Designing a minibinder against an Hpt domain-containing protein

The target is an Hpt domain-containing protein from Spirochaetia.

Target sequence: MVPRALPSSSSMKVEISKDLEDLIPGYLDGIRKTVNDYKDFLSRDDWENLRVHGHRMKGSGGGYGFHFLTEKGKQIEDAAKEKDGDSIKAAITELDEYLGTLEIEFVDSEDW

Starting binder sequence: MTLKEKIKKLRKEVEEATEDESEEIADELHDIVANNKPAKILLRNMNKEGIRVEDYLRKAIYKSKPKTIKILDEFLKKLEQ

Backbone model:
Amino acid sequence: MVPRALPSSSSMKVEISKDLEDLIPGYLDGIRKTVNDYKDFLSRDDWENLRVHGHRMKGSGGGYGFHFLTEKGKQIEDAAKEKDGDSIKAAITELDEYLGTLEIEFVDSEDW
Amino acid sequence: MTLKEKIKKLRKEVEEATEDESEEIADELHDIVANNKPAKILLRNMNKEGIRVEDYLRKAIYKSKPKTIKILDEFLKKLEQ
């Protein structure tokens, strides 16, 4: 018997510090623009801008707590260094899906 | 290094920064915030002062040194309580 589908891993529930809540809409709007910019940079083989903007998304993703953005930013940065357009195209597709299905839970920070 | 020591180091780096160092300082701030949950308030307080650290091309930290240092000093004061 083939197992019934497990809950989809495409559920993008993210826990974000409540201290950052008012910043999140603006940050995500900037990320959506950045992902569209990746498409343009890739279409023009603009590897340097892919590298730079990937690096920035990697850094800010960690700071805000969006670890998937950090992972994809690193993937795009590294792929740009290798001129690996297929890896970048895959990352862009995953980013569009992530941003379209993202669900955020704002939580209190208890770690100090 | 303790969070307090990391913030003191960051403060000195901001004070001494050249324009070209703004990206490296922003990276360090994001790393501190990512690994020290009490430090997440720094991004909120910087945003309140118009310092958008994620906007690297605008050189936010370098253009706003006095405000950035004030925010770091206020945070250090809270850590010493």
């Amino acid at each position: 018997m083939v197992p019934r589908a497990l809950p989809s891993s495409s559920s993008m529930k993210v826990e974000i510090s409540k201290d950052l809540e008012d910043l999140i809409p603006g940050y995500l709007d900037g990320i959506r623009k950045t992902v569209n910019d990746y498409k343009d940079f890739l279409s023009r083989d603009d590897w340097e801008n892919l590298r730079v903007h990937g690096h920035r998304m990697k850094g800010s993703g960690g700071g805000y707590g969006f670890h998937f953005l950090t992972e994809k930013g690193k993937q795009i940065e590294d792929a740009a260094k290798e001129k690996d357009g297929d890896s970048i195209k895959a990352a862009i597709t995953e980013l569009d899906e992530y941003l379209g299905t993202l669900e955020i839970e704002f939580v209190d920070s208890e770690d100090w | 290094m303790t969070l307090k020591e990391k913030i003191k180091k960051l403060r000195k780096e901001v004070e001494e920064a050249t324009e070209d160092e703004s990206e490296e300082i922003a990276d360090e701030l994001h790393d501190i915030v990512a690994n020290n949950k009490p430090a997440k308030i720094l991004l909120r307080n910087m945003n309140k002062e118009g310092i958008r650290v994620e906007d690297y091309l605008r050189k936010a930290i370098y253009k706003s040194k006095p405000k950035t240092i004030k925010i770091l000093d206020e945070f250090l004061k809270k850590l010493e309580q």

All structures and binding changes described here are computed predictions, not laboratory observations.

1. Is a candidate with the binder swap Leu57 to Tyr worse at binding than the starting design? No, it is predicted to be about equivalent. In helix 4, leucine has no lasting contact with the target, whereas the larger tyrosine reaches target Arg56. Binder Val53 also meets target Tyr64, but contacts with target Gly63, Ser109 and Ser17 drop away, perhaps cancelling the gains. The starting design remains the parent sequence, the best so far and the one on which the next candidate is built.

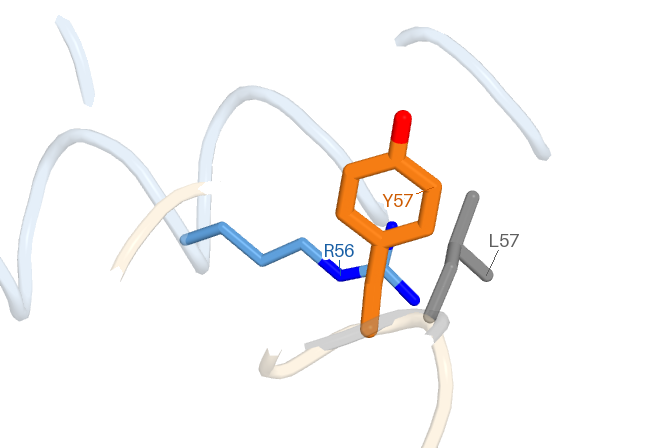
Leu57 to Tyr beside target Arg56, with the old side chain gray, the new one orange and the target's residue blue. These views use one predicted model apiece and draw its polar contacts as dashes; the description keeps to bonds found in a majority of the models.

2. How does Arg44 to Glu rate as a change to binding? Very harmful, by prediction. Arg44, in binder helix 3, forms a salt bridge with target Asp22, and with glutamate the binder has no reliable placement. A negative charge is probably repelled by this acidic stretch of the target, which also includes Asp19 and Glu21.

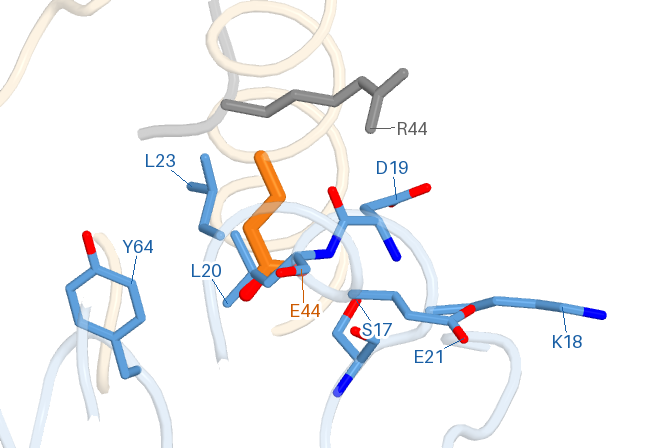
Arg44 to Glu, overlaid on the parent pose, near target residues including Asp19, Glu21 and Leu23.

3. Is Tyr56 to Gln harmful or helpful to the complex? Neither; it is predicted to be roughly neutral. The tyrosine in binder helix 4 rests against target Arg56, while glutamine finds no steady partner and the binder sits differently. The ring appears dispensable, though the altered pose complicates the comparison. The parent sequence stays.

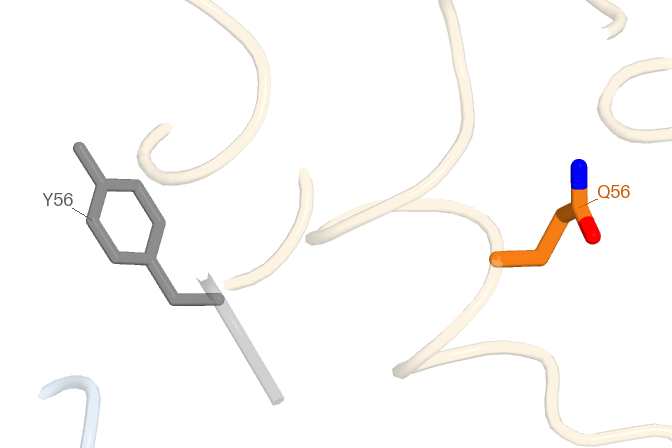
Tyr56 to Gln, with the old binder superimposed on the new pose.

4. Does Lys37 to Met reduce binding to the target? Yes, it reduces predicted binding. Lys37, in binder helix 3, lies against target Ser109, and the methionine candidate yields no dependable pose. Methionine is similarly long but uncharged, so it may forfeit an attraction to the target's acidic tail.

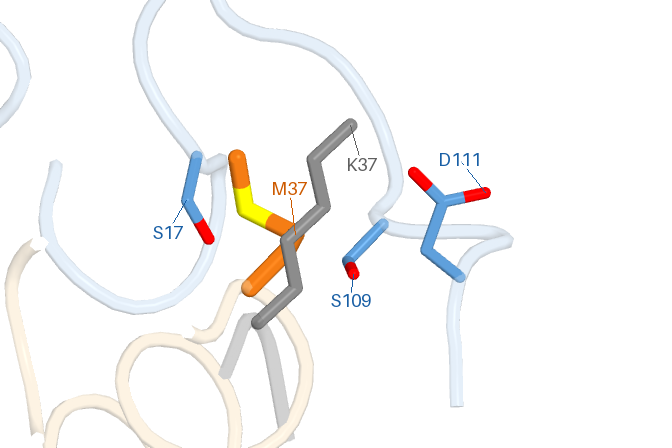
Lys37 to Met, overlaid on the parent pose, with target Ser17, Ser109 and Asp111.

5. How would binding shift if the binder took on Lys40 to Arg? It would be expected to weaken. From helix 3, Lys40 touches target Ser17 and Leu20 and donates a hydrogen bond to the backbone of target Gly63. Arginine keeps the charge, yet the binder's placement becomes uncertain. Its broad, flat tip may fit poorly where lysine's compact amine reaches the backbone.

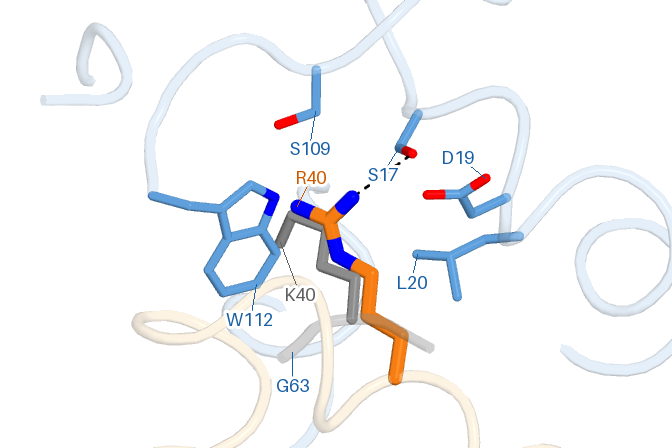
Lys40 to Arg among target residues including Ser17, Leu20 and Gly63.

6. Is the Arg44 to Lys candidate worse at binding than the parent sequence? No, it is predicted to be better. The salt bridge to target Asp22 gives way to packing against target Asp19, while binder Lys40 and Leu79 lose touch with target Leu20 and Trp112, respectively. Lysine keeps a positive charge beside the acidic stretch, but the contacts alone do not explain the gain. Lys44 is carried forward.

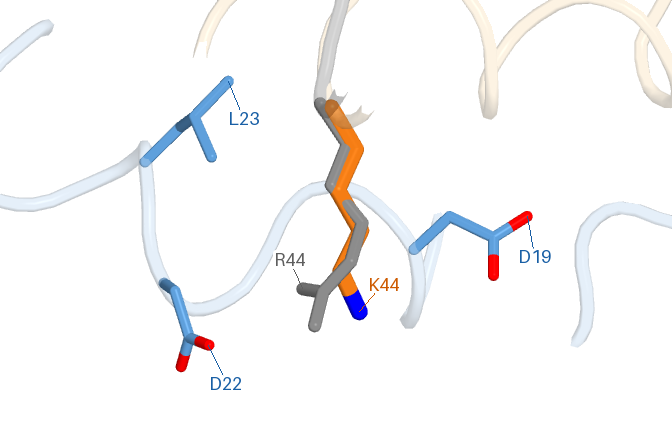
Arg44 to Lys beside target Asp19, Asp22 and Leu23.

7. How do Ala34 to Gln, Lys40 to Arg and Ile41 to Asn rate together? Very harmful to predicted binding. In the parent sequence, Ala34 of helix 2 sits against target Gly62, Lys40 bonds to the backbone of target Gly63, and Ile41 of helix 3 touches target Asp19. The candidate has no trustworthy pose. Arg40 is already unfavorable alone in an earlier parent; crowding by glutamine or lost isoleucine packing could add to that, but their shares cannot be separated.

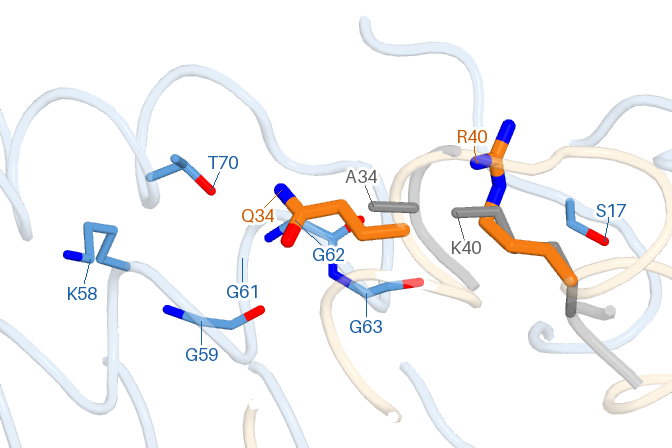
Lys40 to Arg and Ala34 to Gln, overlaid on the parent pose, near target residues including Ser17, Gly62 and Gly63.

8. Is Tyr56 to Glu harmful or helpful to the complex? Harmful, and by a large predicted margin. The ring that leans on target Arg56 is gone, and no convincing pose remains. Since the similarly sized glutamine is tolerated in candidate 3, the negative charge is a plausible cause. The contacts do not show why, as a nearby arginine might be expected to welcome it.

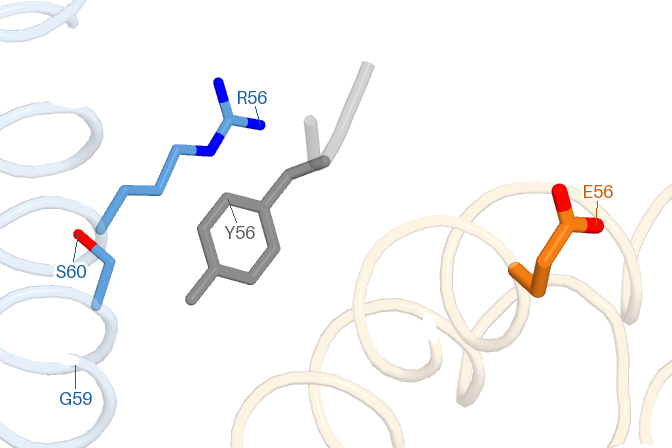
Tyr56 to Glu, overlaid on the parent pose, with target Arg56, Gly59 and Ser60.

9. Does His30 to Phe reduce binding to the target? No, it increases predicted binding. In binder helix 2, histidine covers target Gly59, Ser60 and Gly63; phenylalanine covers the first two and reaches target Tyr64. Glycines leave a helix's backbone exposed, and a flat, nonpolar ring probably suits that shallow surface and the neighboring tyrosine. Phe30 joins the parent sequence.

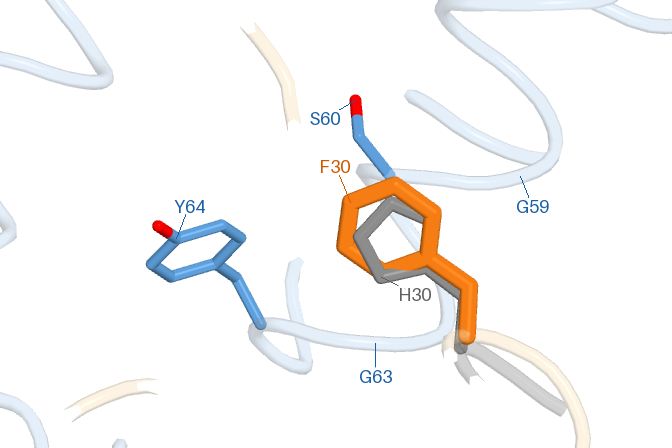
His30 to Phe against target Gly59, Ser60, Gly63 and Tyr64.

10. How would binding shift with Asp55 to Glu, Leu57 to Tyr and Lys65 to Arg? It would be expected to strengthen. Leu57 by now touches target Arg56, and tyrosine keeps that packing while adding a backbone hydrogen bond. Binder Arg52, in a loop, gains a hydrogen bond to the backbone of target Leu23, although binder Glu54 leaves target Tyr27. Binder positions 55 (helix 4) and 65 (helix 5) have no stable target contact before or after. This points toward Tyr57 without isolating it, and all three swaps are carried forward.

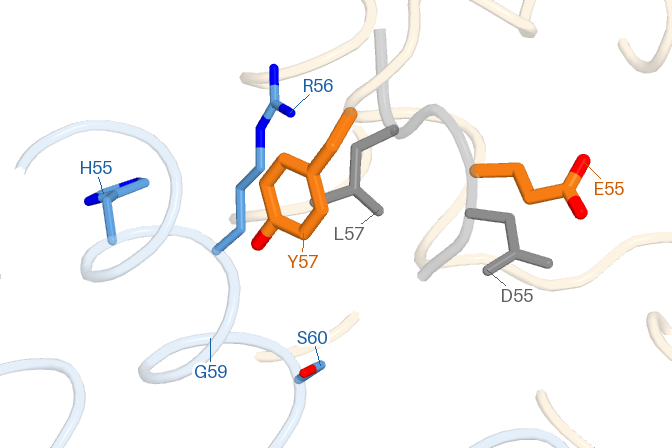
Leu57 to Tyr and Asp55 to Glu near target His55, Arg56, Gly59 and Ser60.

11. Is the Phe30 to Ser candidate worse at binding than the parent sequence? Yes, it is predicted to be far worse. Phe30 now spans target Gly59, Ser60, Gly63 and Tyr64, of which serine reaches only Gly59. The binder shifts, its Lys44 trading target Asp19 for a salt bridge with Asp22 and its Arg52 losing the bond to target Leu23. New contacts elsewhere apparently cannot replace the ring's broad coverage.

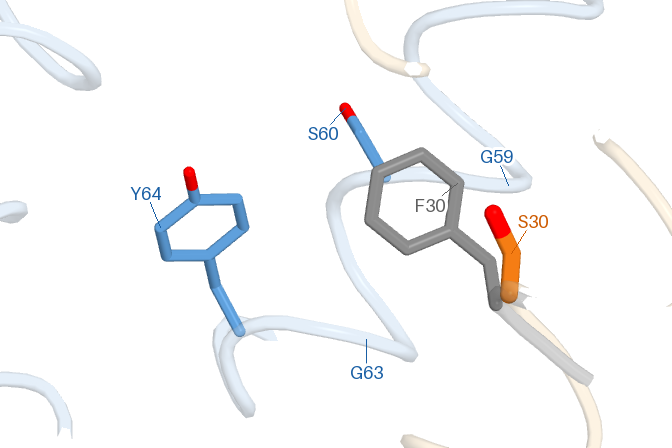
Phe30 to Ser with target Gly59, Ser60, Gly63 and Tyr64.

12. How does Leu79 to Glu rate as a change to binding? Harmful, according to the prediction. Leu79, in binder helix 5, packs against target Trp112 in the current parent, while glutamate holds no contact. Binder Lys37 picks up that tryptophan without making good the loss. A carboxylate is probably a poor substitute for a hydrophobic side chain beside the indole ring.

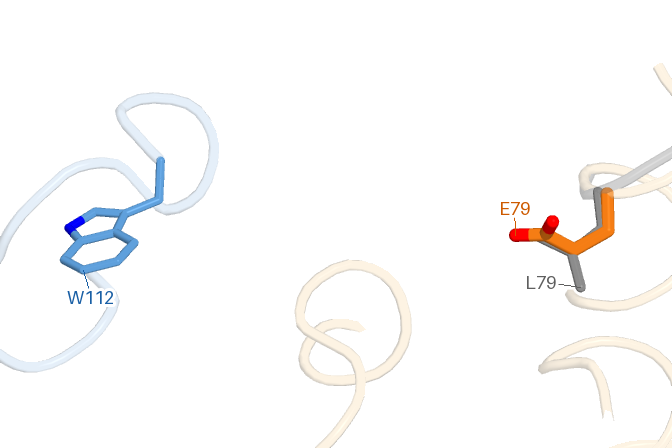
Leu79 to Glu beside target Trp112.

13. Is Lys78 to His harmful or helpful to the complex? Harmful, as modelled. Either residue touches target Trp112 from binder helix 5, but with histidine the neighboring Leu79 no longer does. Lysine's long, flexible chain may let the tryptophan settle against both positions in a way that a short, rigid ring does not.

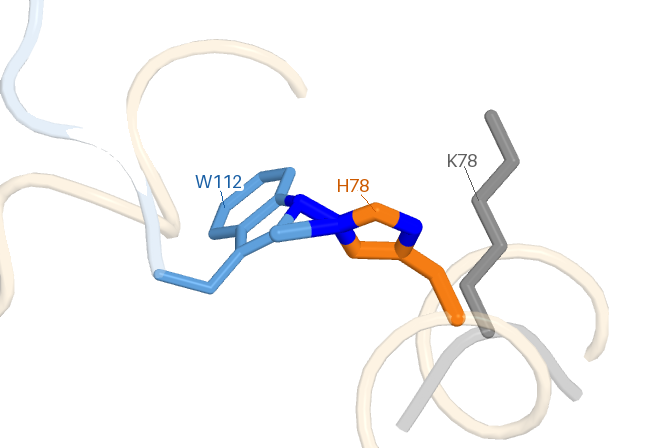
Lys78 to His beside target Trp112.

14. Does Tyr57 to Leu reduce binding to the target? Yes, predicted binding falls sharply. Leucine loses both the packing and the backbone hydrogen bond with target Arg56, and binder Lys44, Arg52 and Leu79 lose links to target Asp19, Leu23 and Trp112, respectively. This reversal isolates Tyr57 as important in the present parent. Because tyrosine brings no clear gain in candidate 1, its value seems to depend on the other swaps adopted since.

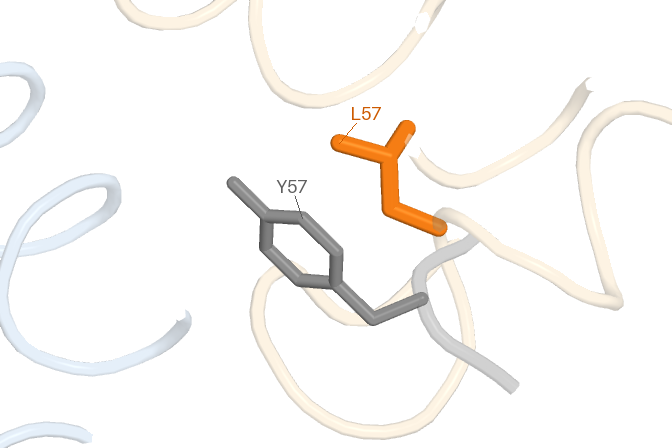
Tyr57 to Leu, with the old binder superimposed on the new pose.

15. How would binding shift if the binder took on Phe30 to Asp? It would be expected to weaken greatly. Without the ring over target Gly59, Ser60, Gly63 and Tyr64, the binder cannot be placed with confidence. Aspartate is small, like serine, and burying its charge against this uncharged patch would probably carry a further cost.

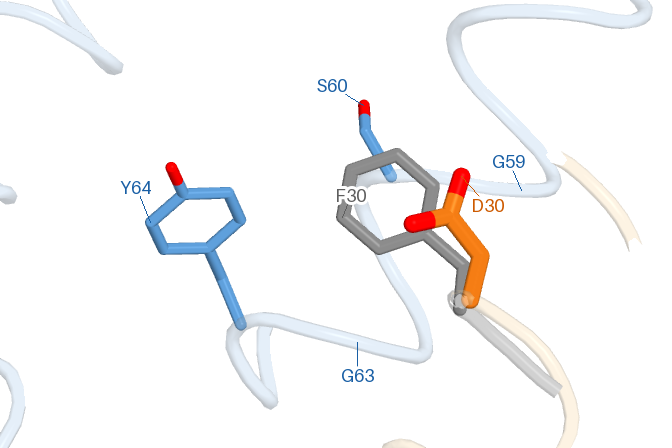
Phe30 to Asp, overlaid on the parent pose, with target Gly59, Ser60, Gly63 and Tyr64.

16. Is a candidate with Leu43 to Ile, Tyr57 to Gln and Leu79 to Ile worse at binding than the parent sequence? Yes, it is predicted to be worse. Ile43, in helix 3, keeps target Leu20 and Tyr64 and adds Gly63; Gln57 keeps the packing and backbone bond with target Arg56; Ile79 still meets target Trp112. The visible loss is the hydrogen bond from binder Arg52 to target Leu23. The new shapes may fit less closely, but no single swap can be blamed.

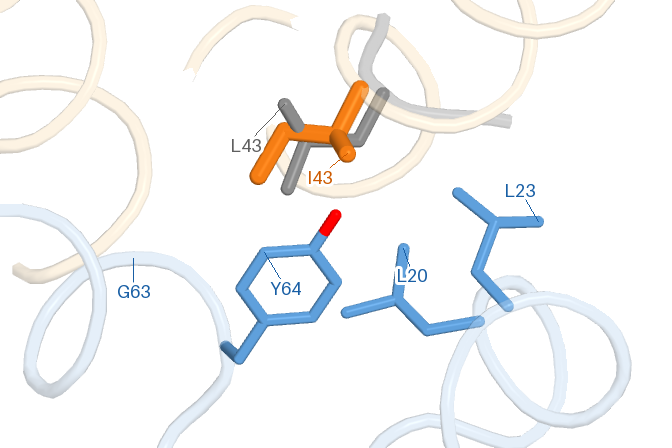
Leu43 to Ile among target Leu20, Leu23, Gly63 and Tyr64.

17. How does Pro38 to Leu rate as a change to binding? Harmful, by prediction. Pro38, in binder helix 3, lies against target Trp112. Leucine fails to hold that contact, and binder Leu79 loses it too. Proline rings often stack well on aromatic side chains, so shape probably matters here more than hydrophobicity alone.

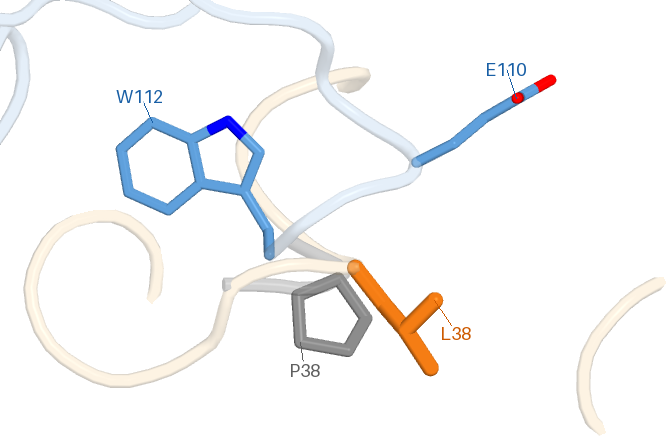
Pro38 to Leu near target Glu110 and Trp112.

18. Are Leu3 to Ile, Leu43 to Ile and Phe75 to Ala together harmful or helpful to the complex? Very harmful, as modelled. Leu3 in helix 1 only grazes target Trp112 and Phe75 in helix 5 packs against it, but neither replacement stays in contact. Ile43 keeps target Leu20 but loses Tyr64, as does binder Phe30, and binder Lys40 loses its bond to target Gly63. Removing a large ring may disturb the binder's own packing as well, although the three effects are entangled.

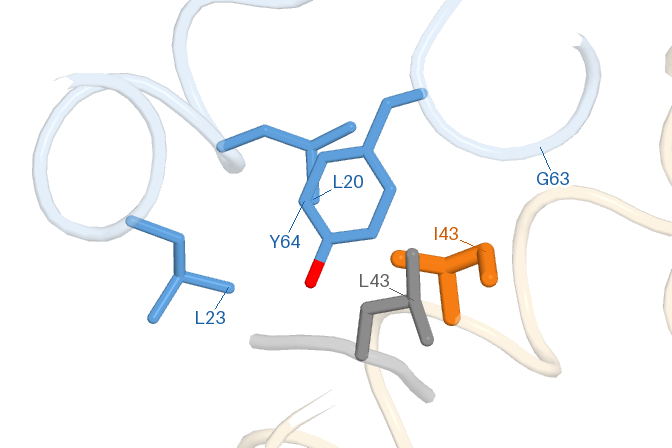
Leu43 to Ile with target Leu20, Leu23, Gly63 and Tyr64.

19. Do Phe30 to Trp, Phe75 to Ile and Leu79 to Phe reduce binding to the target? Yes, the predicted drop is large. Trp30 covers the same target residues as phenylalanine, and Ile75 still meets target Trp112, but Phe79 only brushes it. Binder Tyr57 also loses its backbone hydrogen bond with target Arg56. The bulkier rings may nudge the partners out of alignment, though none of these swaps is tested alone.

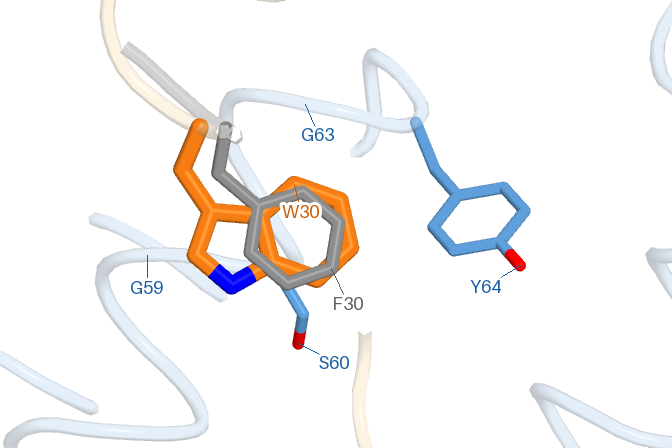
Phe30 to Trp against target Gly59, Ser60, Gly63 and Tyr64.

The best design overall is candidate 10, which carries His30 to Phe, Arg44 to Lys, Asp55 to Glu, Leu57 to Tyr and Lys65 to Arg. It is predicted to bind far better than the starting design, and its interface is modelled with confidence.

Final binder sequence: MTLKEKIKKLRKEVEEATEDESEEIADELFDIVANNKPAKILLKNMNKEGIRVEEYYRKAIYKSRPKTIKILDEFLKKLEQ

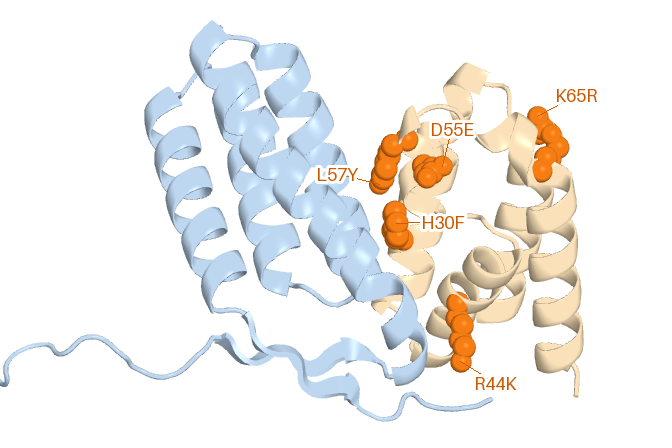
The final complex, with the target pale blue, the binder pale orange and the side chains that differ from the start as orange spheres.

The predictions favor a binder that lays phenylalanine at position 30 across target Gly59, Ser60, Gly63 and Tyr64, with the binder's compact Val33 and Ala34 alongside. In that setting they favor tyrosine at 57 against target Arg56. They prefer lysine to arginine both at 40, which bonds to the backbone of target Gly63, and at 44, beside target Asp19. Binder Pro38, Phe75, Lys78 and Leu79 supply rings and hydrocarbon chains around target Trp112, and binder Leu43 covers target Leu20 and Tyr64. Polar links run from binder Glu23, Asp27, Arg52 and Glu54 to target Arg56, His55, Leu23 and Tyr64, respectively, though no swap tests them directly.

On the binder, the predictions disfavor serine or aspartate at 30, glutamate at 44, 56 or 79, methionine at 37, leucine at 38 and histidine at 78. They also favor caution with seemingly conservative swaps, since a replacement can keep its own contacts while others are lost elsewhere in the interface.